# Designing a minibinder against a phage metallopeptidase domain-containing protein

The target is a phage metallopeptidase domain-containing protein from the Terrabacteria group, or possibly one domain of it.

Target sequence: MKEKLARFGVDYASKILGLSEIEVHFKPQKFFKCNQTNASFLSDGYYIVISTDWLETANELDILKCSFHETRHAYQRACIDYPEIIYHDPKVVEIWHKDFEDYKRPGHDHYLNQEIEKDAIAFSDRLIEDIIDRANKKGDNNGKSINGF

Starting binder: MLTEERRERIEIEREAMKEAFRAVVKQAGKKKGLTEEEQERAFEAFFEDFKEFYEEYMEELLEEEER

Here is the predicted structure of the unmutated complex.
């Protein structure tokens, strides 16, 4: 179930971002260079790898946030590689491009200061917030539950 | 064409994933300070919009596993 939830999270975010299907692979923690890395987007193959060891202990919210986070990296890379198809502000894309070239892994002092990581965290938070705010949107937009009595 | 066993398996997997999404909403809702009732309303609203995509997605995923 946790692997299916993770794959779903990638596919859901991919659809929102206008991306093609992204392959998701599940590997033991020993396959990751850094023991603090739970998942990674690999830009040279355009795929996501998720630690099976981390999945065993992760809760459902963390799994979904992780999937959204890594899918945002695919979006960032697509903006760099295919700007005529996937558009984003070129000034921002240039900053993302530099961060991909000099990437710092989890555990490095500057990991969270990287703009690609800040953007991925913000995207993940926005999607989760949208999910939990839908009842308010439904009440406002669908006024029929108030009037349909 | 689906057999009775495949239809039951699809339904079991569908319910398990629905409960995983309920857990996501409850976990996020707790962090935001939502009550249990607010959490349930958020889940129902999300799942209503999402249901059609999810049902198709689960059928395709299970078909891939059987190939």
């Amino acid at each position: 179930m946790k692997e299916k939830l993770a794959r779903f999270g990638v596919d859901y975010a991919s659809k929102i971002l206008g991306l093609s299907e992204i392959e998701v692979h599940f590997k033991p923690q020993k396959f990751f260079k850094c023991n603090q890395t739970n998942a990674s987007f690999l830009s040279d193959g355009y795929y996501i790898v998720i630690s099976t060891d981390w999945l065993e202990t992760a809760n459902e919210l963390d799994i979904l946030k992780c999937s959204f986070h890594e899918t945002r990296h695919a979006y960032q890379r697509a903006c760099i590689d295919y700007p005529e198809i996937i558009y984003h502000d070129p000034k921002v894309v240039e900053i993302w491009h530099k961060d991909f070239e000099d990437y710092k892994r989890p555990g490095h002092d500057h990991y969270l200061n990287q703009e690609i990581e800040k953007d991925a965290i913000a995207f993940s938070d926005r999607l989760i917030e949208d999910i939990i705010d839908r009842a308010n949107k439904k009440g406002d937009n669908n006024g029929k539950s108030i009037n349909g009595f | 064409m689906l057999t009775e066993e495949r239809r039951e398996r699809i339904e079991i997997e569908r319910e398990a994933m629905k409960e995983a999404f309920r857990a996501v909403v409850k976990q996020a809702g707790k962090k935001k300070g939502l009550t249990e009732e607010e959490q349930e309303r958020a889940f129902e609203a999300f799942f209503e919009d999402f249901k059609e995509f999810y049902e198709e997605y689960m059928e395709e995923l299970l078909e891939e596993e059987e190939r």

All structures and effects of substitutions described here are computed predictions, not measurements.

## Trial 1: Phe46Leu

Phe46, in the binder's second helix, rests against target Ile131 and Arg134. Consider Phe46Leu. Does it raise, lower or preserve predicted binding?

Result: It preserves it, and the starting design stays. Leu46 keeps the contact with target Ile131 but not Arg134. Elsewhere, binder Ala42 leaves target Ile132, and binder Tyr57 loses its hydrogen bond to target Asp11. A smaller hydrophobic side chain seems adequate here.

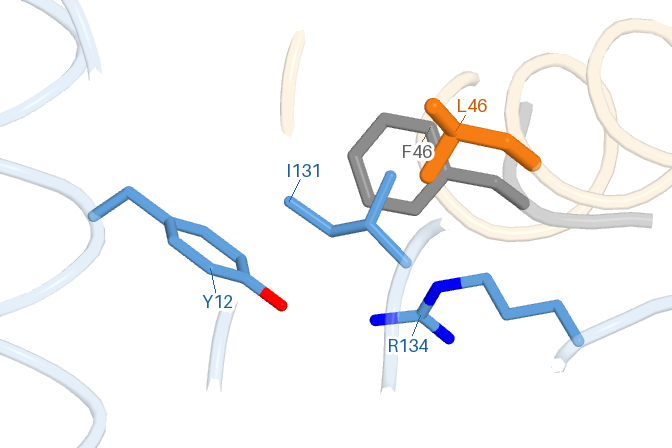
Phe46Leu with target Tyr12, Ile131 and Arg134, showing the old side chain in gray, the new one in orange and target residues in blue. Only one of the repeated predictions is pictured each time, with dashes for its possible hydrogen bonds; the text goes by what most predictions agree on, which may be fewer bonds.

## Trial 2: Ala16Ser

Ala16, in the binder's first helix, only grazes target Met1. Is predicted binding enhanced by Ala16Ser?

Result: No, it is essentially unaltered, and the substitution is not kept. Serine brushes Met1 just as lightly, so its hydroxyl probably has little to act on at this edge of the interface.

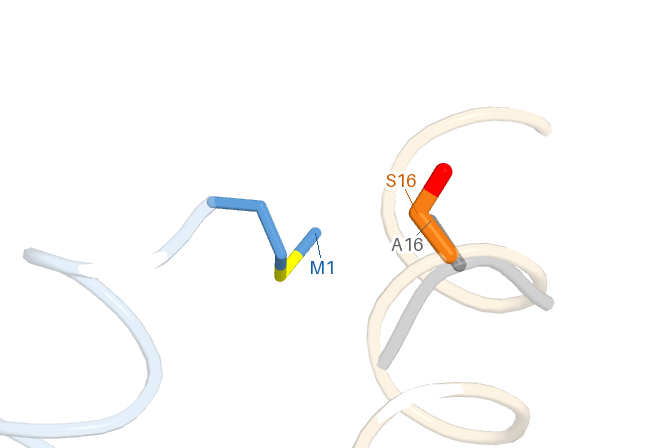
Ala16Ser beside target Met1.

## Trial 3: Phe53Leu

Phe53, in the binder's second helix, lies against target Phe8 and Lys15. Would passing over Phe53Leu mean missing a better predicted binder?

Result: No, it is predicted to bind about the same, and Phe53 stays. Leucine keeps those contacts and adds target Tyr12, while binder Tyr57 loses its hydrogen bond to target Asp11. The position apparently does not require an aromatic ring.

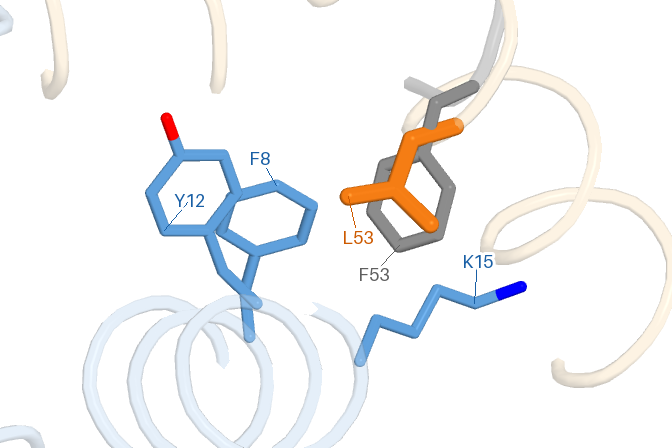
Phe53Leu with target Phe8, Tyr12 and Lys15.

## Trial 4: Lys32Phe

Lys32, in the binder's first helix, forms a salt bridge with target Glu129 and touches Ile132. Consider Lys32Phe. Does modelled binding rise, fall or hold?

Result: It holds, and Lys32 stays. The ring lies against the same target residues, and binder Phe53 gains contact with target Tyr12. The new packing may offset the lost salt bridge.

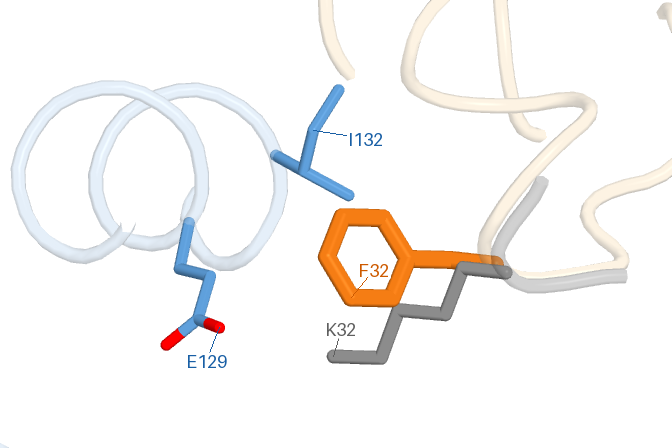
Lys32Phe with target Glu129 and Ile132.

## Trial 5: Glu13Trp/Gln27His

In the binder's first helix, Glu13 forms a salt bridge with target Lys4. Binder Gln27 touches target Asn59 and Leu61, and hydrogen-bonds to Glu60 and the Leu61 backbone. Does Glu13Trp/Gln27His enhance predicted binding?

Result: No, it is greatly diminished, and the pair is discarded. The variant cannot be placed reliably on the target, so its contacts are unknown. Tryptophan cannot form the salt bridge, and histidine may not match glutamine's hydrogen-bond geometry, but their effects are not separated.

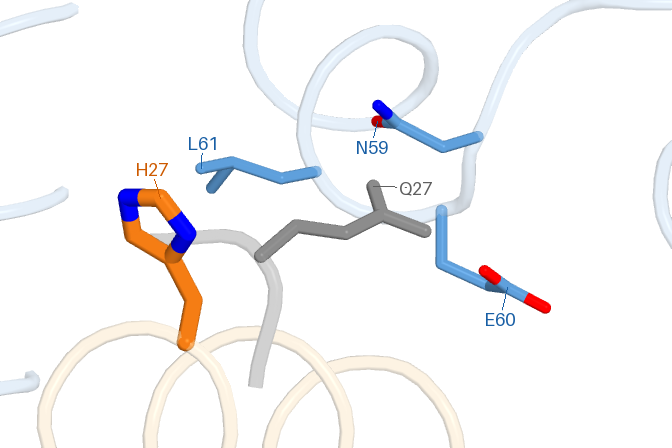
Gln27His with target Asn59, Glu60 and Leu61.

## Trial 6: Glu48Ala/Leu62Tyr

In the binder's second helix, Glu48 just reaches target Lys138, and Leu62 skims target Lys4. Would skipping Glu48Ala/Leu62Tyr mean missing a gain in predicted binding?

Result: No, predicted binding is about the same, and neither substitution is kept. Neither new side chain contacts the target consistently, and the old contacts were probably too marginal to matter.

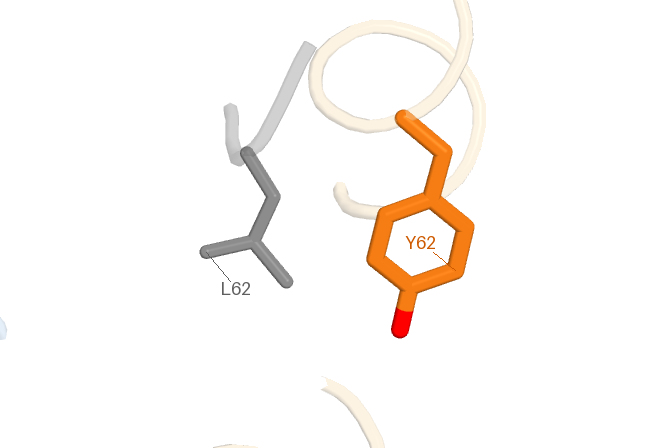
Leu62Tyr, with the old binder laid onto the new pose and no target residue close enough to draw.

## Trial 7: Phe21Lys/Lys32Val

Phe21, in the binder's first helix, sits against target Leu5 and Phe8, while binder Lys32 pairs with target Glu129 and touches Ile132. Consider Phe21Lys/Lys32Val. Does it raise, lower or preserve computed binding?

Result: It lowers it sharply, leaving no dependable bound arrangement, and is rejected. A charge placed against a hydrophobic patch is the likely cause, since burying it means stripping away water. Position 32 has already tolerated losing its lysine, although valine there is not tested alone.

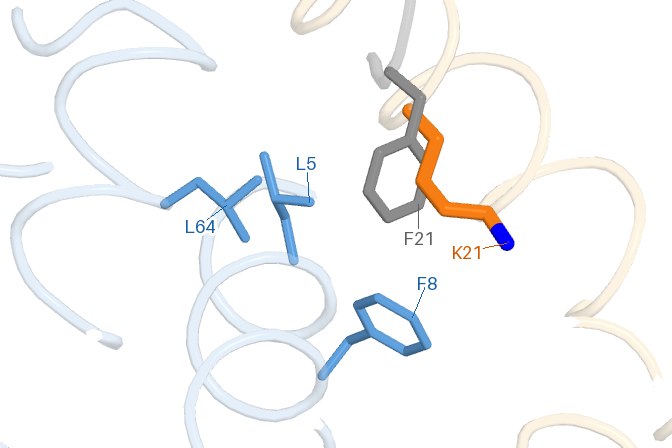
Phe21Lys with target Leu5, Phe8 and Leu64.

## Trial 8: Phe21Arg/Ala42Gly

Binder Phe21 covers target Leu5 and Phe8, and Ala42, in the binder's second helix, touches target Ile132. Is predicted binding enhanced by Phe21Arg/Ala42Gly?

Result: No, it is much diminished, and the starting design remains the best design so far. The variant's placement is uncertain. Arginine, like lysine, probably suits the hydrophobic patch poorly, though glycine could also contribute by loosening the second helix.

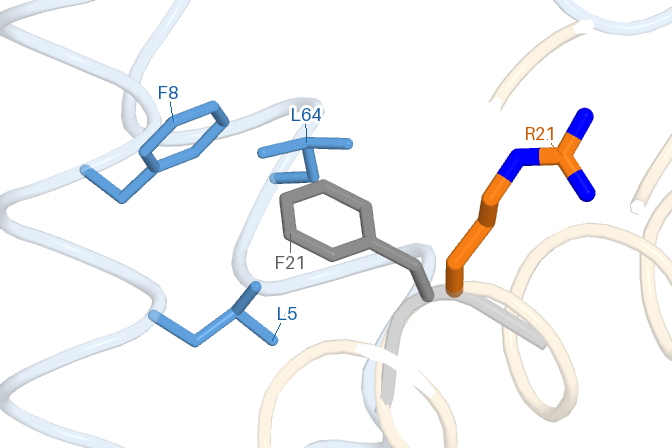
Phe21Arg, laid onto the earlier design's pose, with target Leu5, Phe8 and Leu64.

## Trial 9: Glu65Arg

Glu65, near the end of the binder's second helix, forms a salt bridge with target Lys4. Would leaving out Glu65Arg mean overlooking a better predicted binder?

Result: No, it is expected to bind about the same, and Glu65 stays. Arg65 makes no lasting target contact, and binder Glu64 now lies near the like-charged target Glu21. This salt bridge looks dispensable, perhaps because a side chain near the chain's end can easily turn toward solvent.

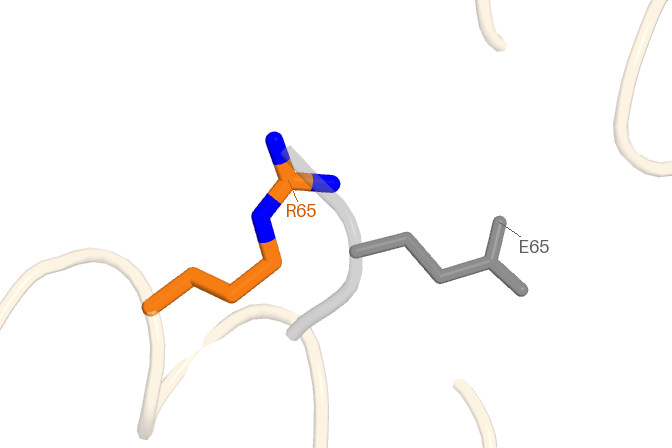
Glu65Arg, with the old binder laid onto the new pose and no target residue near enough to draw.

## Trial 10: Glu13Arg

Binder Glu13 also pairs with target Lys4, from the first helix. Consider Glu13Arg. Does it raise, lower or preserve predicted binding?

Result: It lowers it, and Glu13 stays. No trustworthy bound structure emerges, but the reversal probably turns attraction to Lys4 into repulsion. Comparison with Glu65Arg suggests that salt bridges to the same target residue can differ in importance.

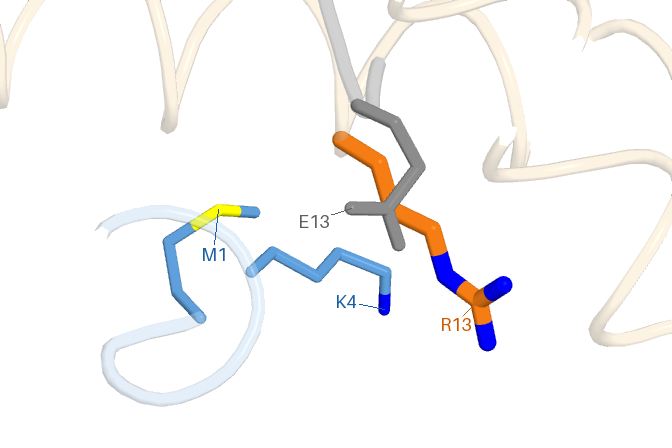
Glu13Arg with target Met1 and Lys4.

## Trial 11: Tyr54Phe/Tyr57Glu

In the binder's second helix, Tyr54 has no consistent target contact. Binder Tyr57 lies against target Phe8 and Asp11, hydrogen-bonding to Asp11 and the Phe8 backbone. Is modelled binding enhanced by Tyr54Phe/Tyr57Glu?

Result: Yes, it is enhanced, and this becomes the best design so far. Phe54 now meets target Phe8, as does binder Met58, while binder Phe53 adds target Asp11 and Tyr12. Glu57 still touches Phe8 and Asp11, but loses the hydrogen bonds and brings a like charge near Asp11. Fuller hydrophobic packing around Phe8 may outweigh those costs, though neither substitution can be credited alone.

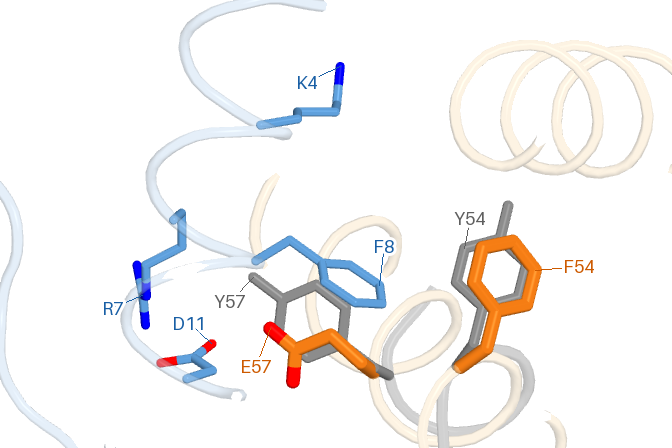
Tyr54Phe/Tyr57Glu with target Lys4, Arg7, Phe8 and Asp11.

## Trial 12: Met17Gln/Gln27Tyr

In the first helix of the best design so far, Met17 contacts target Met1, Lys4, Leu5 and Phe8. Binder Gln27 touches target Asn59 and hydrogen-bonds to Glu60 and the Leu61 backbone. Would passing over Met17Gln/Gln27Tyr mean missing a better predicted binder?

Result: No, predicted binding declines steeply, and the pair is dropped. With no reliable placement, the cause is uncertain. Glutamine puts a polar group in a largely hydrophobic site, and tyrosine may be too bulky to reproduce the hydrogen bonds of Gln27.

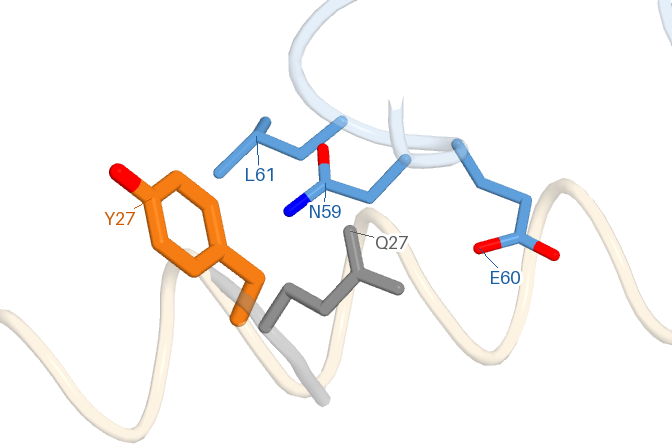
Gln27Tyr, laid onto the earlier design's pose, with target Asn59, Glu60 and Leu61.

## Trial 13: Phe54Met

Binder Phe54 rests on target Phe8. Consider Phe54Met. Does computed binding rise, fall or hold?

Result: It holds, and Phe54 stays. Methionine also reaches Phe8, although binder Met58 loses that contact and binder Phe46 parts from target Tyr12. A flexible nonpolar side chain apparently serves about as well as the ring.

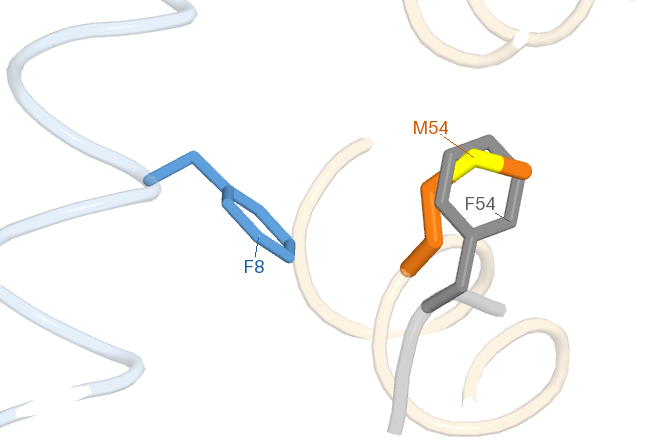
Phe54Met beside target Phe8.

## Trial 14: Met17Tyr/Phe54Tyr

Binder Met17 spans target Met1, Lys4, Leu5 and Phe8, and binder Phe54 also meets Phe8. Is predicted binding enhanced by Met17Tyr/Phe54Tyr?

Result: No, it is diminished, and the pair is rejected. Tyr17 keeps only Met1 and Lys4, and Tyr54 again lacks a stable contact. Binder Phe50, Glu57 and Met58 all lose target Phe8, while Phe50 gains target Arg134 and binder Ala20 gains target Met1. Uncovering Phe8 probably explains the decline, and either tyrosine could contribute.

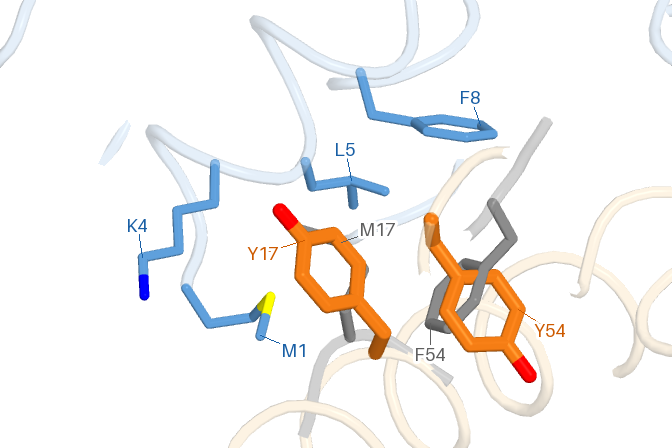
Met17Tyr/Phe54Tyr with target Met1, Lys4, Leu5 and Phe8.

## Trial 15: Glu60Lys

The binder's own Glu60, in its second helix, makes no persistent target contact. Would skipping Glu60Lys mean missing a better predicted binder?

Result: Yes, it is predicted to bind far better and becomes the best design so far. Lys60 forms salt bridges with target Asp11 and Glu21. These appear to outweigh its closeness to the positive target Arg7 and the loss of contact between binder Phe46 and target Tyr12. The lysine may also ease repulsion between binder Glu57 and target Asp11.

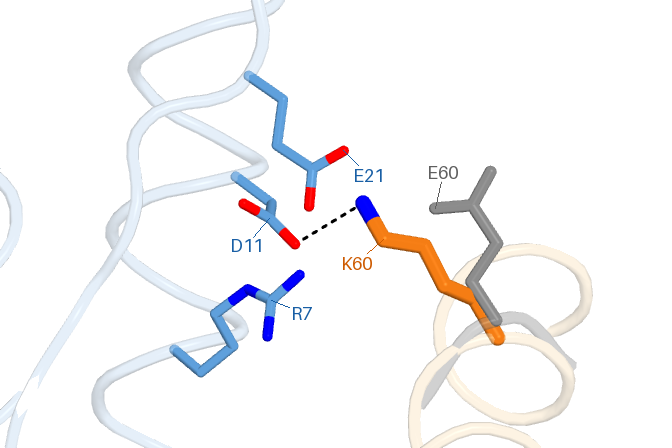
Glu60Lys with target Arg7, Asp11 and Glu21.

## Trial 16: Arg41Ala

Arg41, in the binder's second helix, makes only glancing contact with target Ala135. Consider Arg41Ala. Does it raise, lower or preserve predicted binding?

Result: It preserves it, and Arg41 stays. Alanine grazes Ala135 too, suggesting that the long, charged side chain adds little to the interface.

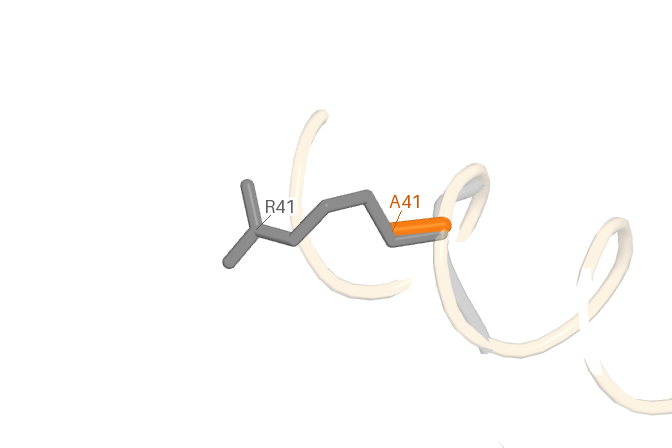
Arg41Ala, with no target residue close enough to draw.

## Which design is best overall?

The best design carries Tyr54Phe/Tyr57Glu/Glu60Lys. It is predicted to bind far better than the starting design, and its interface is modelled with confidence.

Final binder: MLTEERRERIEIEREAMKEAFRAVVKQAGKKKGLTEEEQERAFEAFFEDFKEFFEEEMEKLLEEEER

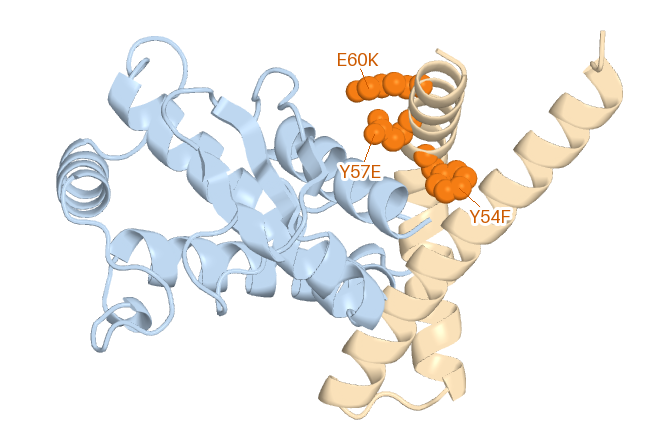
The final complex, with the target pale blue, the binder pale orange and side chains that differ from the start as orange spheres.

## What does this target want from a binder?

The predictions favor a hydrophobic cover over target Leu5 and Phe8, supplied by binder Met17, Phe21, Phe50, Phe53, Phe54 and Met58. Exact shape can vary, since leucine serves at 53 and methionine at 54, but tyrosine at 54 does not engage Phe8. At binder position 46, either phenylalanine or leucine suits target Ile131.

Around this core, they favor complementary polar groups: an acid at binder position 13 for target Lys4, and lysine at 60 for target Asp11 and Glu21. Binder Gln27 seems worth keeping for its hydrogen bonds to target Glu60 and Leu61, although it is only ever changed alongside another residue.

The predictions argue against arginine at binder position 13. On the weaker evidence of paired substitutions, they also disfavor positive charge at 21, glutamine or tyrosine at 17, and histidine or tyrosine at 27. The substitutions tried at peripheral positions 16, 41, 48, 62 and 65 change little. Yet position 60 shows that a residue with no regular contact can offer a large predicted gain when opposite charges on the target lie within its replacement's reach.